A binder for this site on the small ribosomal subunit protein uS8, from the Microgenomates group, faced a surface of mixed chemistry. Aliphatic and aromatic side chains lay among arginines, a lysine and a glutamate, so that covering the nonpolar patches also meant accommodating charges of both signs.

The target had the sequence MSVNDHLSDLLSRITNATLRRKEEVTAPFTKLTMAVGEVLVREKYIQSVDQKNDGKSRKLVLRLRYVDGNPSITGLGRVSKPGVRIYVRSGRIPLVLGGKGLVIISTSKGVMSGSQARKKRLGGEVICKVW

The starting design, a 63-residue minibinder with three helices, was SEKEKLLIQLEQQIKYAEEDKEDFLAMIKKEKELYGEDEGLTDEEVYQKRLKEYKEKVKELKQ

This is the structural model for those sequences.
């Protein structure tokens, strides 16, 4: 329960930060939040994700990406939740905006985009959608 | 309808879980590793819990 709250917390912080045009978002570090951040960087939705340890706790620092004053992230949606986990075979990985958006999926080979998972013929847990 | 979409998805989850239990157990193992969560339940116990949760949610949506 609490670990899954960290991802929802991260997604909310990103949403709020983009509305306010902030440059950075700080959130608690977990394996999952870091993995999601790395996919967002790879897919050019954010500029970077870094880990910061200030002697108290591990934090993520995400640098948001804007193009012509508009956030690269338009929206975020959780899919798999603690009360309802969602797994799909590779042939059933959903698309976002007809393929123009991003699905983040946790597979046996790691957390990756839905496009990459389909190419590798890997199913997994559908984490979130980004657009 | 969002209700109808969720119902279809949950029924697909039940079907997947029952038809391919070993694949589901493998996903549960990865989930534990990724989330760092261990409720003190075995993989089998988590599988049964998830299946029960899907079926209960289907009942709620069909009421």
């Amino acid at each position: 329960m609490s670990v899954n709250d960290h991802l929802s917390d991260l997604l909310s912080r990103i949403t709020n930060a983009t509305l306010r045009r902030k440059e950075e978002v700080t959130a608690p570090f977990t394996k999952l939040t870091m993995a999601v951040g790395e996919v967002l960087v790879r897919e050019k939705y954010i500029q970077s994700v870094d880990q910061k340890n200030d002697g108290k706790s591990r934090k993520l620092v995400l640098r948001l990406r804007y193009v012509d004053g508009n956030p690269s992230i338009t929206g975020l949606g959780r899919v798999s939740k603690p009360g309802v986990r969602i797994y799909v075979r590779s042939g059933r990985i959903p698309l976002v905006l007809g393929g123009k958006g991003l699905v983040i999926i946790s597979t046996s080979k790691g957390v990756m985009s839905g496009s990459q998972a389909r190419k590798k013929r890997l199913g997994g847990e559908v984490i979130c959608k980004v657009w | 309808s969002e209700k109808e979409k969720l119902l279809i998805q949950l029924e697909q989850q039940i079907k997947y879980a029952e038809e391919d239990k070993e694949d589901f157990l493998a996903m549960i193992k990865k989930e534990k590793e990724l989330y760092g969560e261990d409720e003190g339940l075995t993989d089998e116990e988590v599988y049964q819990k998830r299946l029960k949760e899907y079926k209960e949610k289907v009942k709620e949506l069909k009421q």

All structures, and the effect of every substitution, were inferred by computational prediction and were not measured. Each trial altered the best design so far, termed the parent, and was compared with it.

The first trial, Leu34Gln in the binder's second helix, left the prediction essentially unchanged. Leucine had rested against the target's Leu32 and Val111. Glutamine kept only the Leu32 contact but hydrogen-bonded to the target's Ser106 and Glu125, perhaps offsetting the lost nonpolar contact. The starting design remained the parent.

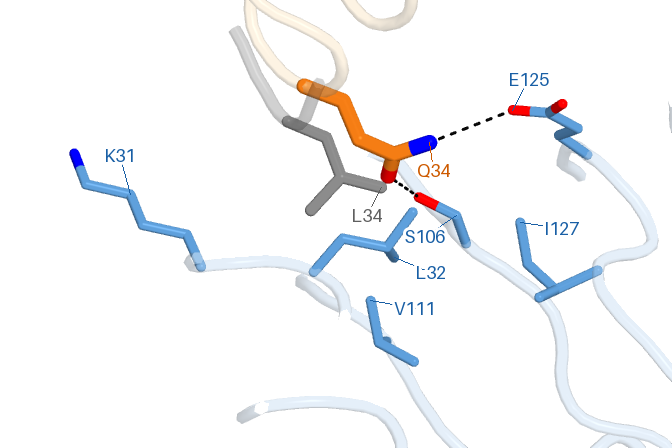
Leu34Gln is shown near target Leu32, Ser106, Val111 and Glu125, with the old side chain gray, the new one orange and target residues blue. Dashes in these pictures mark polar contacts in a single prediction; a bond that most other predictions lack is treated as absent in the text.

Leu34Val likewise came out level and was not kept. The shorter side chain reached the target's Leu32 but not Val111, and offered no hydrogen bonds in exchange. The Val111 contact therefore seemed dispensable.

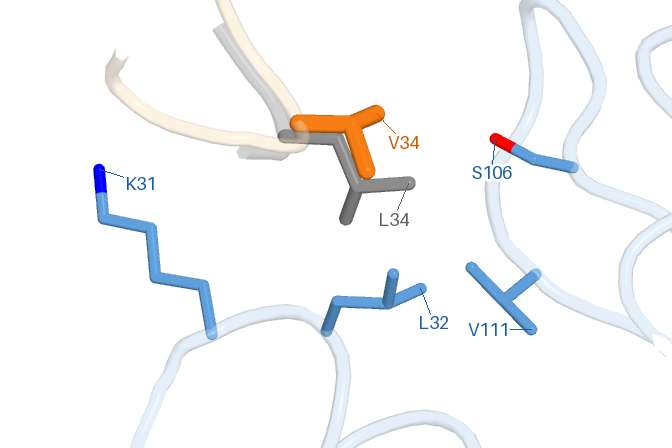
Leu34Val is shown with target Lys31, Leu32 and Val111.

With Met27His, also in the second helix, the modelled interface improved, and this design became the parent. Histidine lay against the target's Tyr87 and Gly124, just as methionine had. A flat, less flexible ring may have fitted better beside the tyrosine, although the unchanged contacts did not explain the gain.

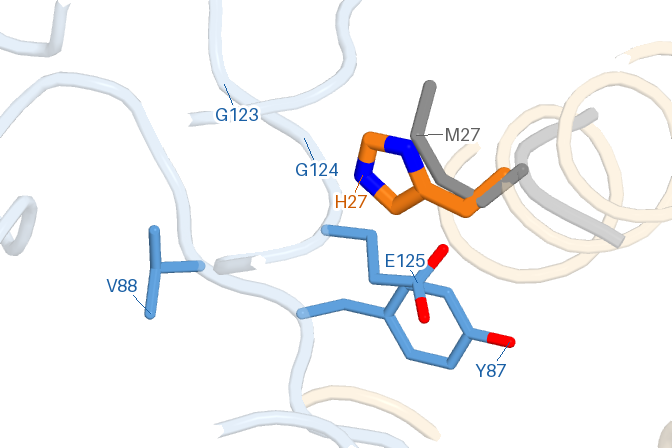
Met27His is shown with target Tyr87 and Gly124.

Gln13Ser, in the first helix, came out ahead and was carried forward. Glutamine had leaned on the target's Ile86 and Tyr87 and hydrogen-bonded to the Tyr87 backbone, whereas serine retained only the hydrogen bond. Elsewhere, the binder's Glu19 and Glu37 formed salt bridges with the target's Arg89 and Arg85, respectively, and its Leu34 reached the target's Lys31. The binder's Tyr35 lost its hydrogen bond to Arg85, and its Arg50 lost a hydrogen bond to Tyr87 and its packing against Arg85. The smaller residue may have let the binder settle into a better register.

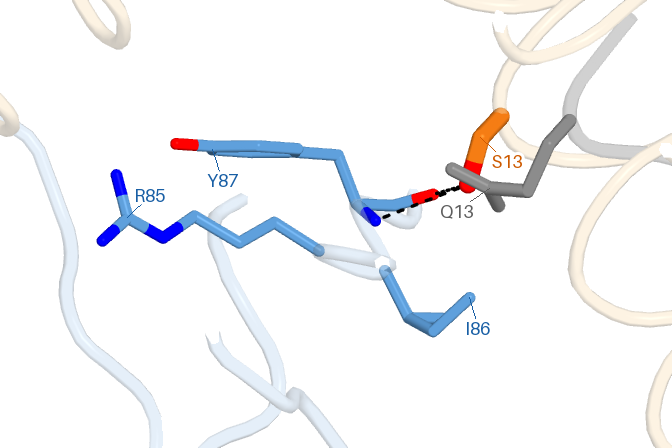
Gln13Ser is shown with target Arg85, Ile86 and Tyr87.

Glu31Arg, in the second helix, was predicted to bind far worse and was discarded. Glutamate had formed a salt bridge with the target's Arg85 and a hydrogen bond with Tyr87, despite lying near the target's Glu125. Arginine paired with Glu125 instead but placed a positive charge beside Arg85, and the binder's Leu34 lost touch with Leu32 and Val111. Pairing with Glu125 was apparently a poor exchange for complementing Arg85.

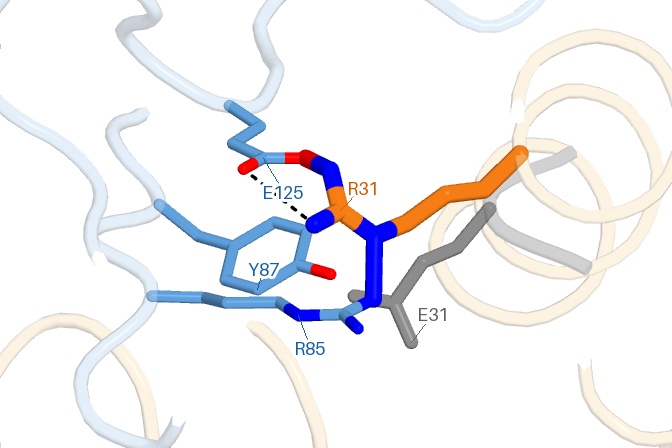
Glu31Arg is shown with target Arg85, Tyr87 and Glu125.

The modelled interface deteriorated sharply with Glu33Tyr, further along that helix, and the parent stood. Glutamate had only grazed the target's Lys31, whereas the tyrosine lay against it and made a hydrogen bond through its own backbone. These added contacts did not explain the loss, though removing a negative charge near a lysine may have contributed.

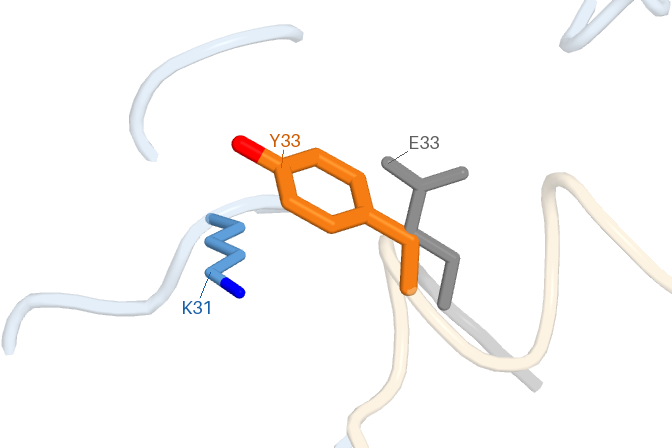
Glu33Tyr is shown with target Lys31.

Tyr35Val, at the end of the second helix, fell far behind in the prediction and was dropped. Tyrosine had spanned the target's Leu32, Arg85 and Glu125, hydrogen-bonding to the last, while valine scarcely reached Leu32. The salt bridge between the binder's Glu37 and Arg85 also disappeared. This mixed patch seemed to suit a long aromatic side chain with a polar tip.

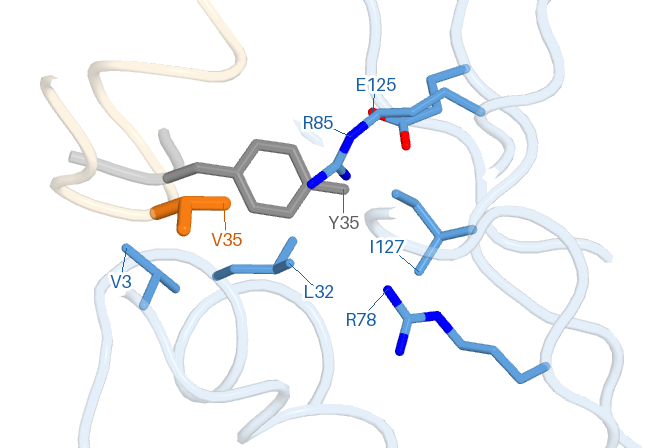
Tyr35Val is shown with target Leu32, Arg85 and Glu125.

Phe24Tyr, earlier in the second helix, was predicted to bind worse and was not retained. Both rings met the target's Tyr87, but the added hydroxyl found no partner on the target, and the binder's His27 lost contact with Gly124. Accommodating that polar group may have disturbed the packing around Tyr87.

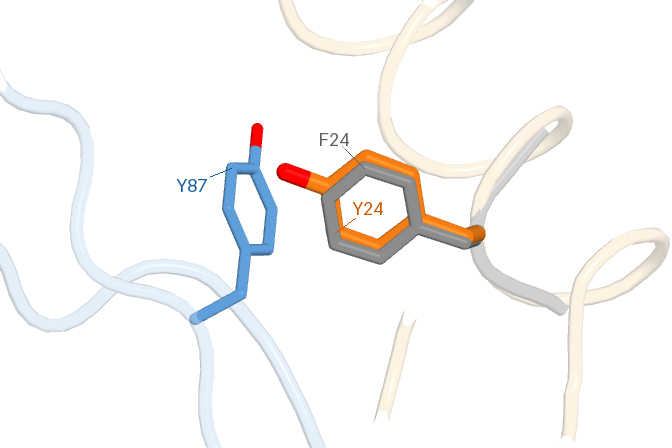
Phe24Tyr is shown with target Tyr87.

Tyr16His, in the first helix, came out far behind and was set aside. Tyrosine had covered the target's Tyr87, Val88 and Arg89, of which histidine touched only Arg89. The smaller, more polar ring was probably unable to span this stretch.

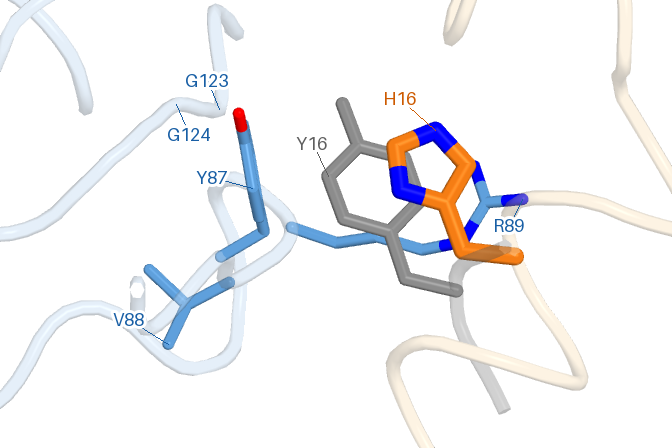
Tyr16His is shown with target Tyr87, Val88 and Arg89.

Under Leu10Phe, in the same helix, the modelled interface deteriorated greatly, leaving the parent in place. Leucine had just brushed the target's Val84 and Ile86, and phenylalanine made fuller contact with Val84. The contacts gave no reason for the decline, but the ring may have been too bulky for the space.

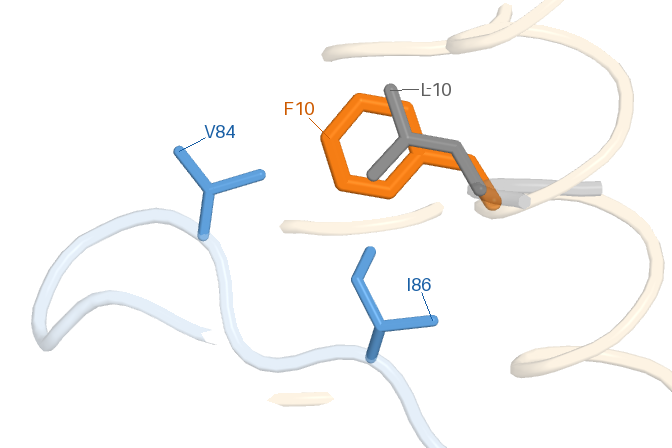
Leu10Phe is shown with target Val84 and Ile86.

Phe24Gln was predicted to bind far worse and was also discarded. Glutamine still touched the target's Tyr87, but with a flexible amide in place of an aromatic face. Together with the milder loss for tyrosine, this suggested that the position favored a wholly nonpolar ring.

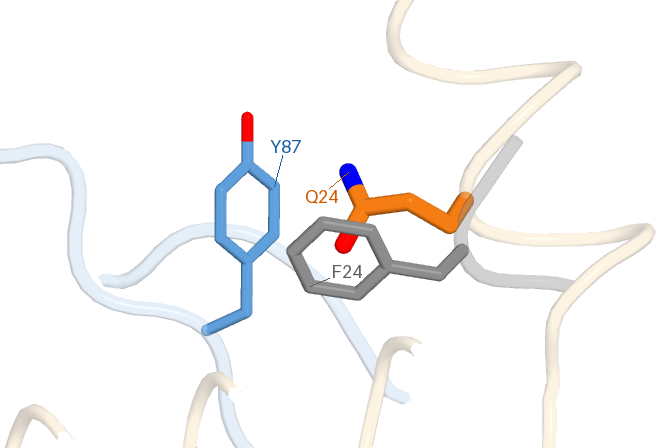
Phe24Gln is shown with target Tyr87.

Glu19Asp, in the first helix, made no appreciable difference to the prediction, so glutamate stayed. Aspartate preserved the salt bridge with the target's Arg89 and also lay against that residue. Either length of acidic side chain seemed adequate for reaching a flexible arginine.

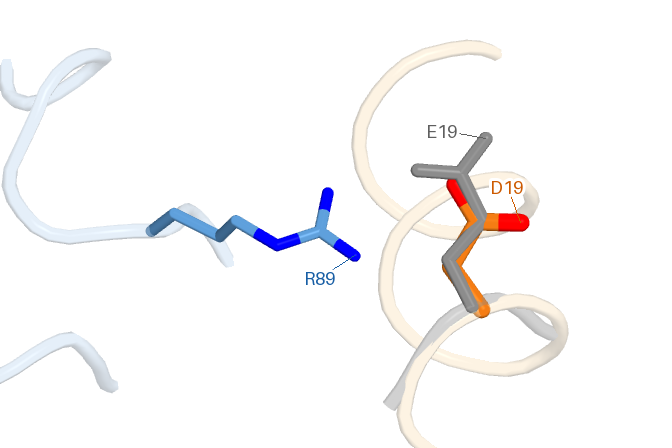
Glu19Asp is shown with target Arg89.

Leu34His came out about even with the parent and was not adopted. Leucine by then touched the target's Lys31, Leu32 and Val111, while histidine touched only Leu32. Every residue tried here had kept that one contact, which suggested that little more was required of the position.

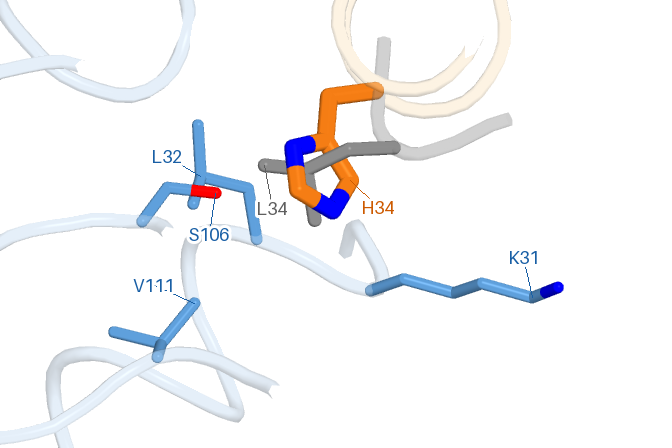
Leu34His is shown with target Lys31, Leu32 and Val111.

Glu19Trp came out behind in the prediction and went no further. Tryptophan rested against the target's Arg89 but could not form the salt bridge. Since aspartate had been tolerated, negative charge appeared more valuable here than a large contact surface.

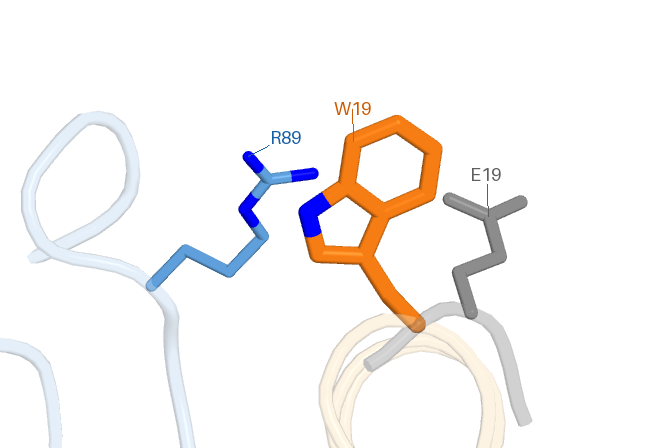
Glu19Trp is shown with target Arg89.

With Glu31Lys the modelled interface deteriorated severely, and the parent was kept. Like arginine, lysine formed a salt bridge with the target's Glu125, brought like charge close to Arg85 and gave up the hydrogen bond to Tyr87. The binder's Leu34 also lost its contacts with the target's Lys31, Leu32 and Val111, which pointed to a local displacement of the second helix.

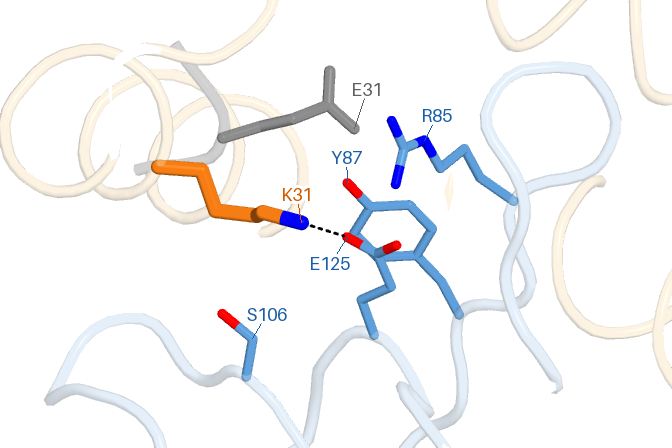
Glu31Lys is shown with target Arg85, Tyr87 and Glu125.

Glu31Asn also fell far behind in the prediction and was dropped. The neutral amide hydrogen-bonded to the target's Tyr87 and Glu125 but no longer engaged Arg85. Repulsion alone therefore could not account for the results at this position. All three replacements had removed the carboxylate facing Arg85, and that was the likeliest common cause.

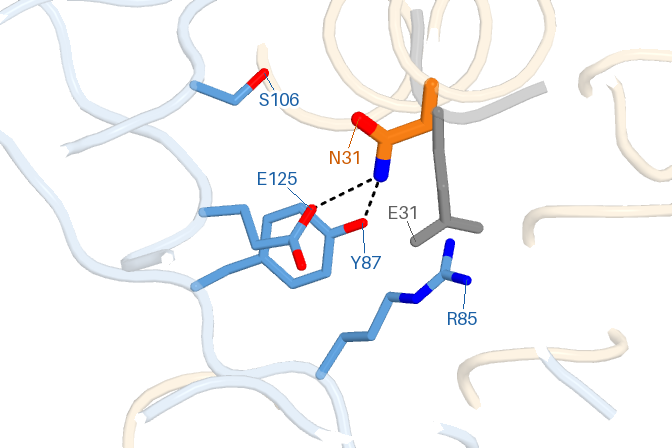
Glu31Asn is shown with target Arg85, Tyr87 and Glu125.

Leu10Ile was predicted to bind better and became the parent. Isoleucine sat against the target's Val84, where leucine had made only glancing contact with Val84 and Ile86. Phenylalanine had also reached Val84, so the gain probably owed more to a compact, differently branched shape than to that contact alone.

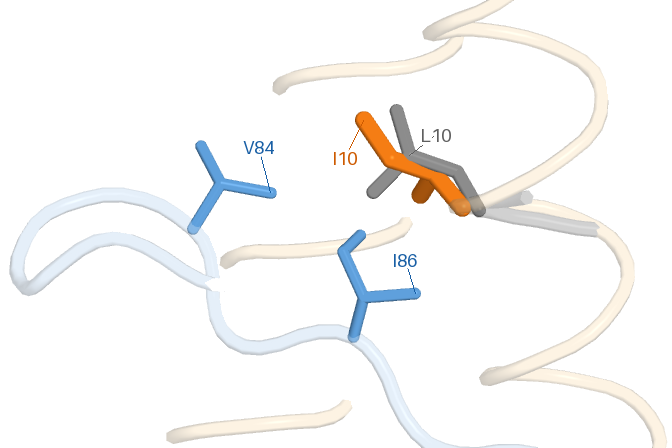
Leu10Ile is shown with target Val84 and Ile86.

Ile10Val left the prediction much as it was, and isoleucine was retained. Valine only skimmed the target's Val84 and Ile86, as leucine had, yet it matched isoleucine. Branching at the beta carbon, which valine and isoleucine share, may thus have mattered more than close contact with Val84.

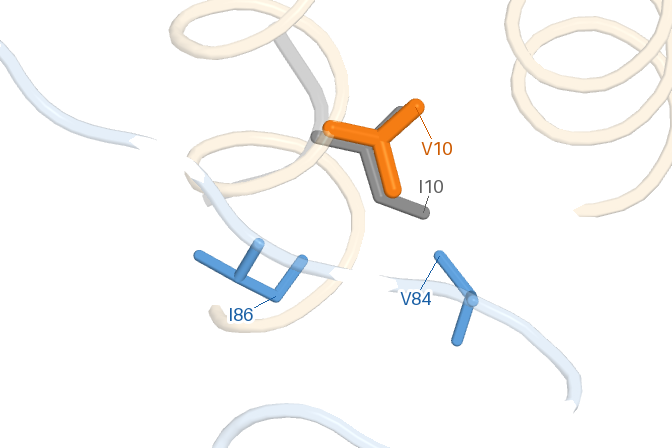
Ile10Val is shown with target Val84 and Ile86.

Gln9Glu, in the first helix, neither improved nor worsened the modelled interface appreciably and was not carried forward. Both side chains lay against the target's Ile86, and the new charge formed no salt bridge with the target. The contact presumably relied on the aliphatic stem common to both residues.

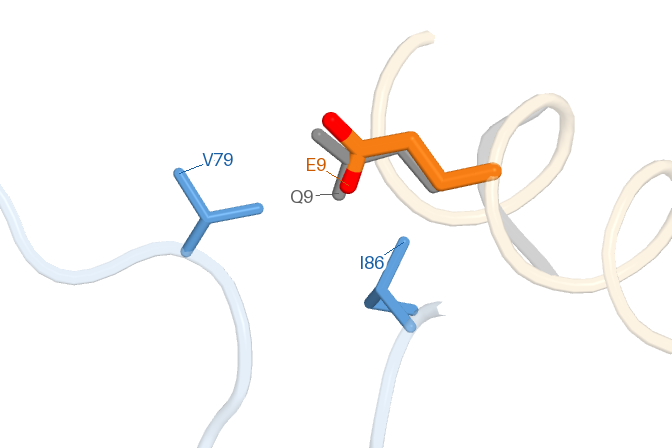
Gln9Glu is shown with target Val79 and Ile86.

The best design overall combined Met27His, Gln13Ser and Leu10Ile. It came out far ahead of the starting design, with a confidently predicted interface, and its sequence was SEKEKLLIQIEQSIKYAEEDKEDFLAHIKKEKELYGEDEGLTDEEVYQKRLKEYKEKVKELKQ

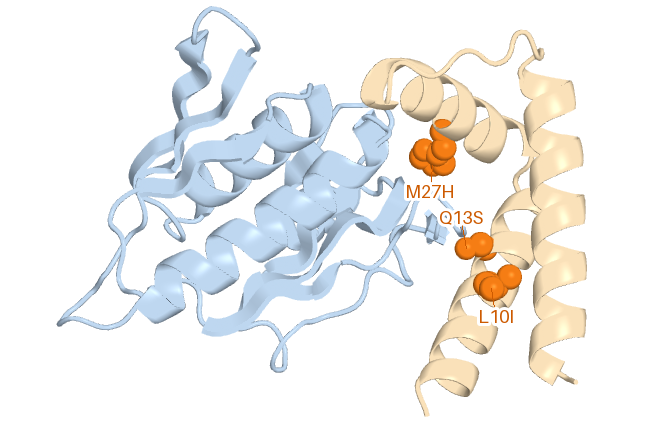
The final complex is shown with the target pale blue, the binder pale orange and the side chains that differ from the start as orange spheres.

Taken together, the predictions favored a binder organized around the target's stretch from Val84 to Arg89. Rings surrounded the target's Tyr87: tyrosine at binder position 16, phenylalanine at 24 and histidine at 27. The binder's Tyr35 joined the target's Leu32, Arg85 and Glu125. In the first helix, a small serine at 13 sufficed to hydrogen-bond to the Tyr87 backbone, and isoleucine or valine suited position 10, beside Val84.

The predictions also favored acidic residues facing the target's basic ones, with glutamate or aspartate at binder position 19, opposite Arg89, and glutamate at 31 and probably 33. In the final model the binder's Glu31 still lay against Arg85 and hydrogen-bonded to Tyr87, although the salt bridge to Arg85 came from the loop residue Glu37. Position 34 tolerated varied side chains, and position 9 accepted an amide or an acid. The changes to avoid, by prediction, were a basic or neutral residue at 31, a smaller one at 16 or 35, added polarity at 24, and a bulky aromatic at 10, 19 or 33.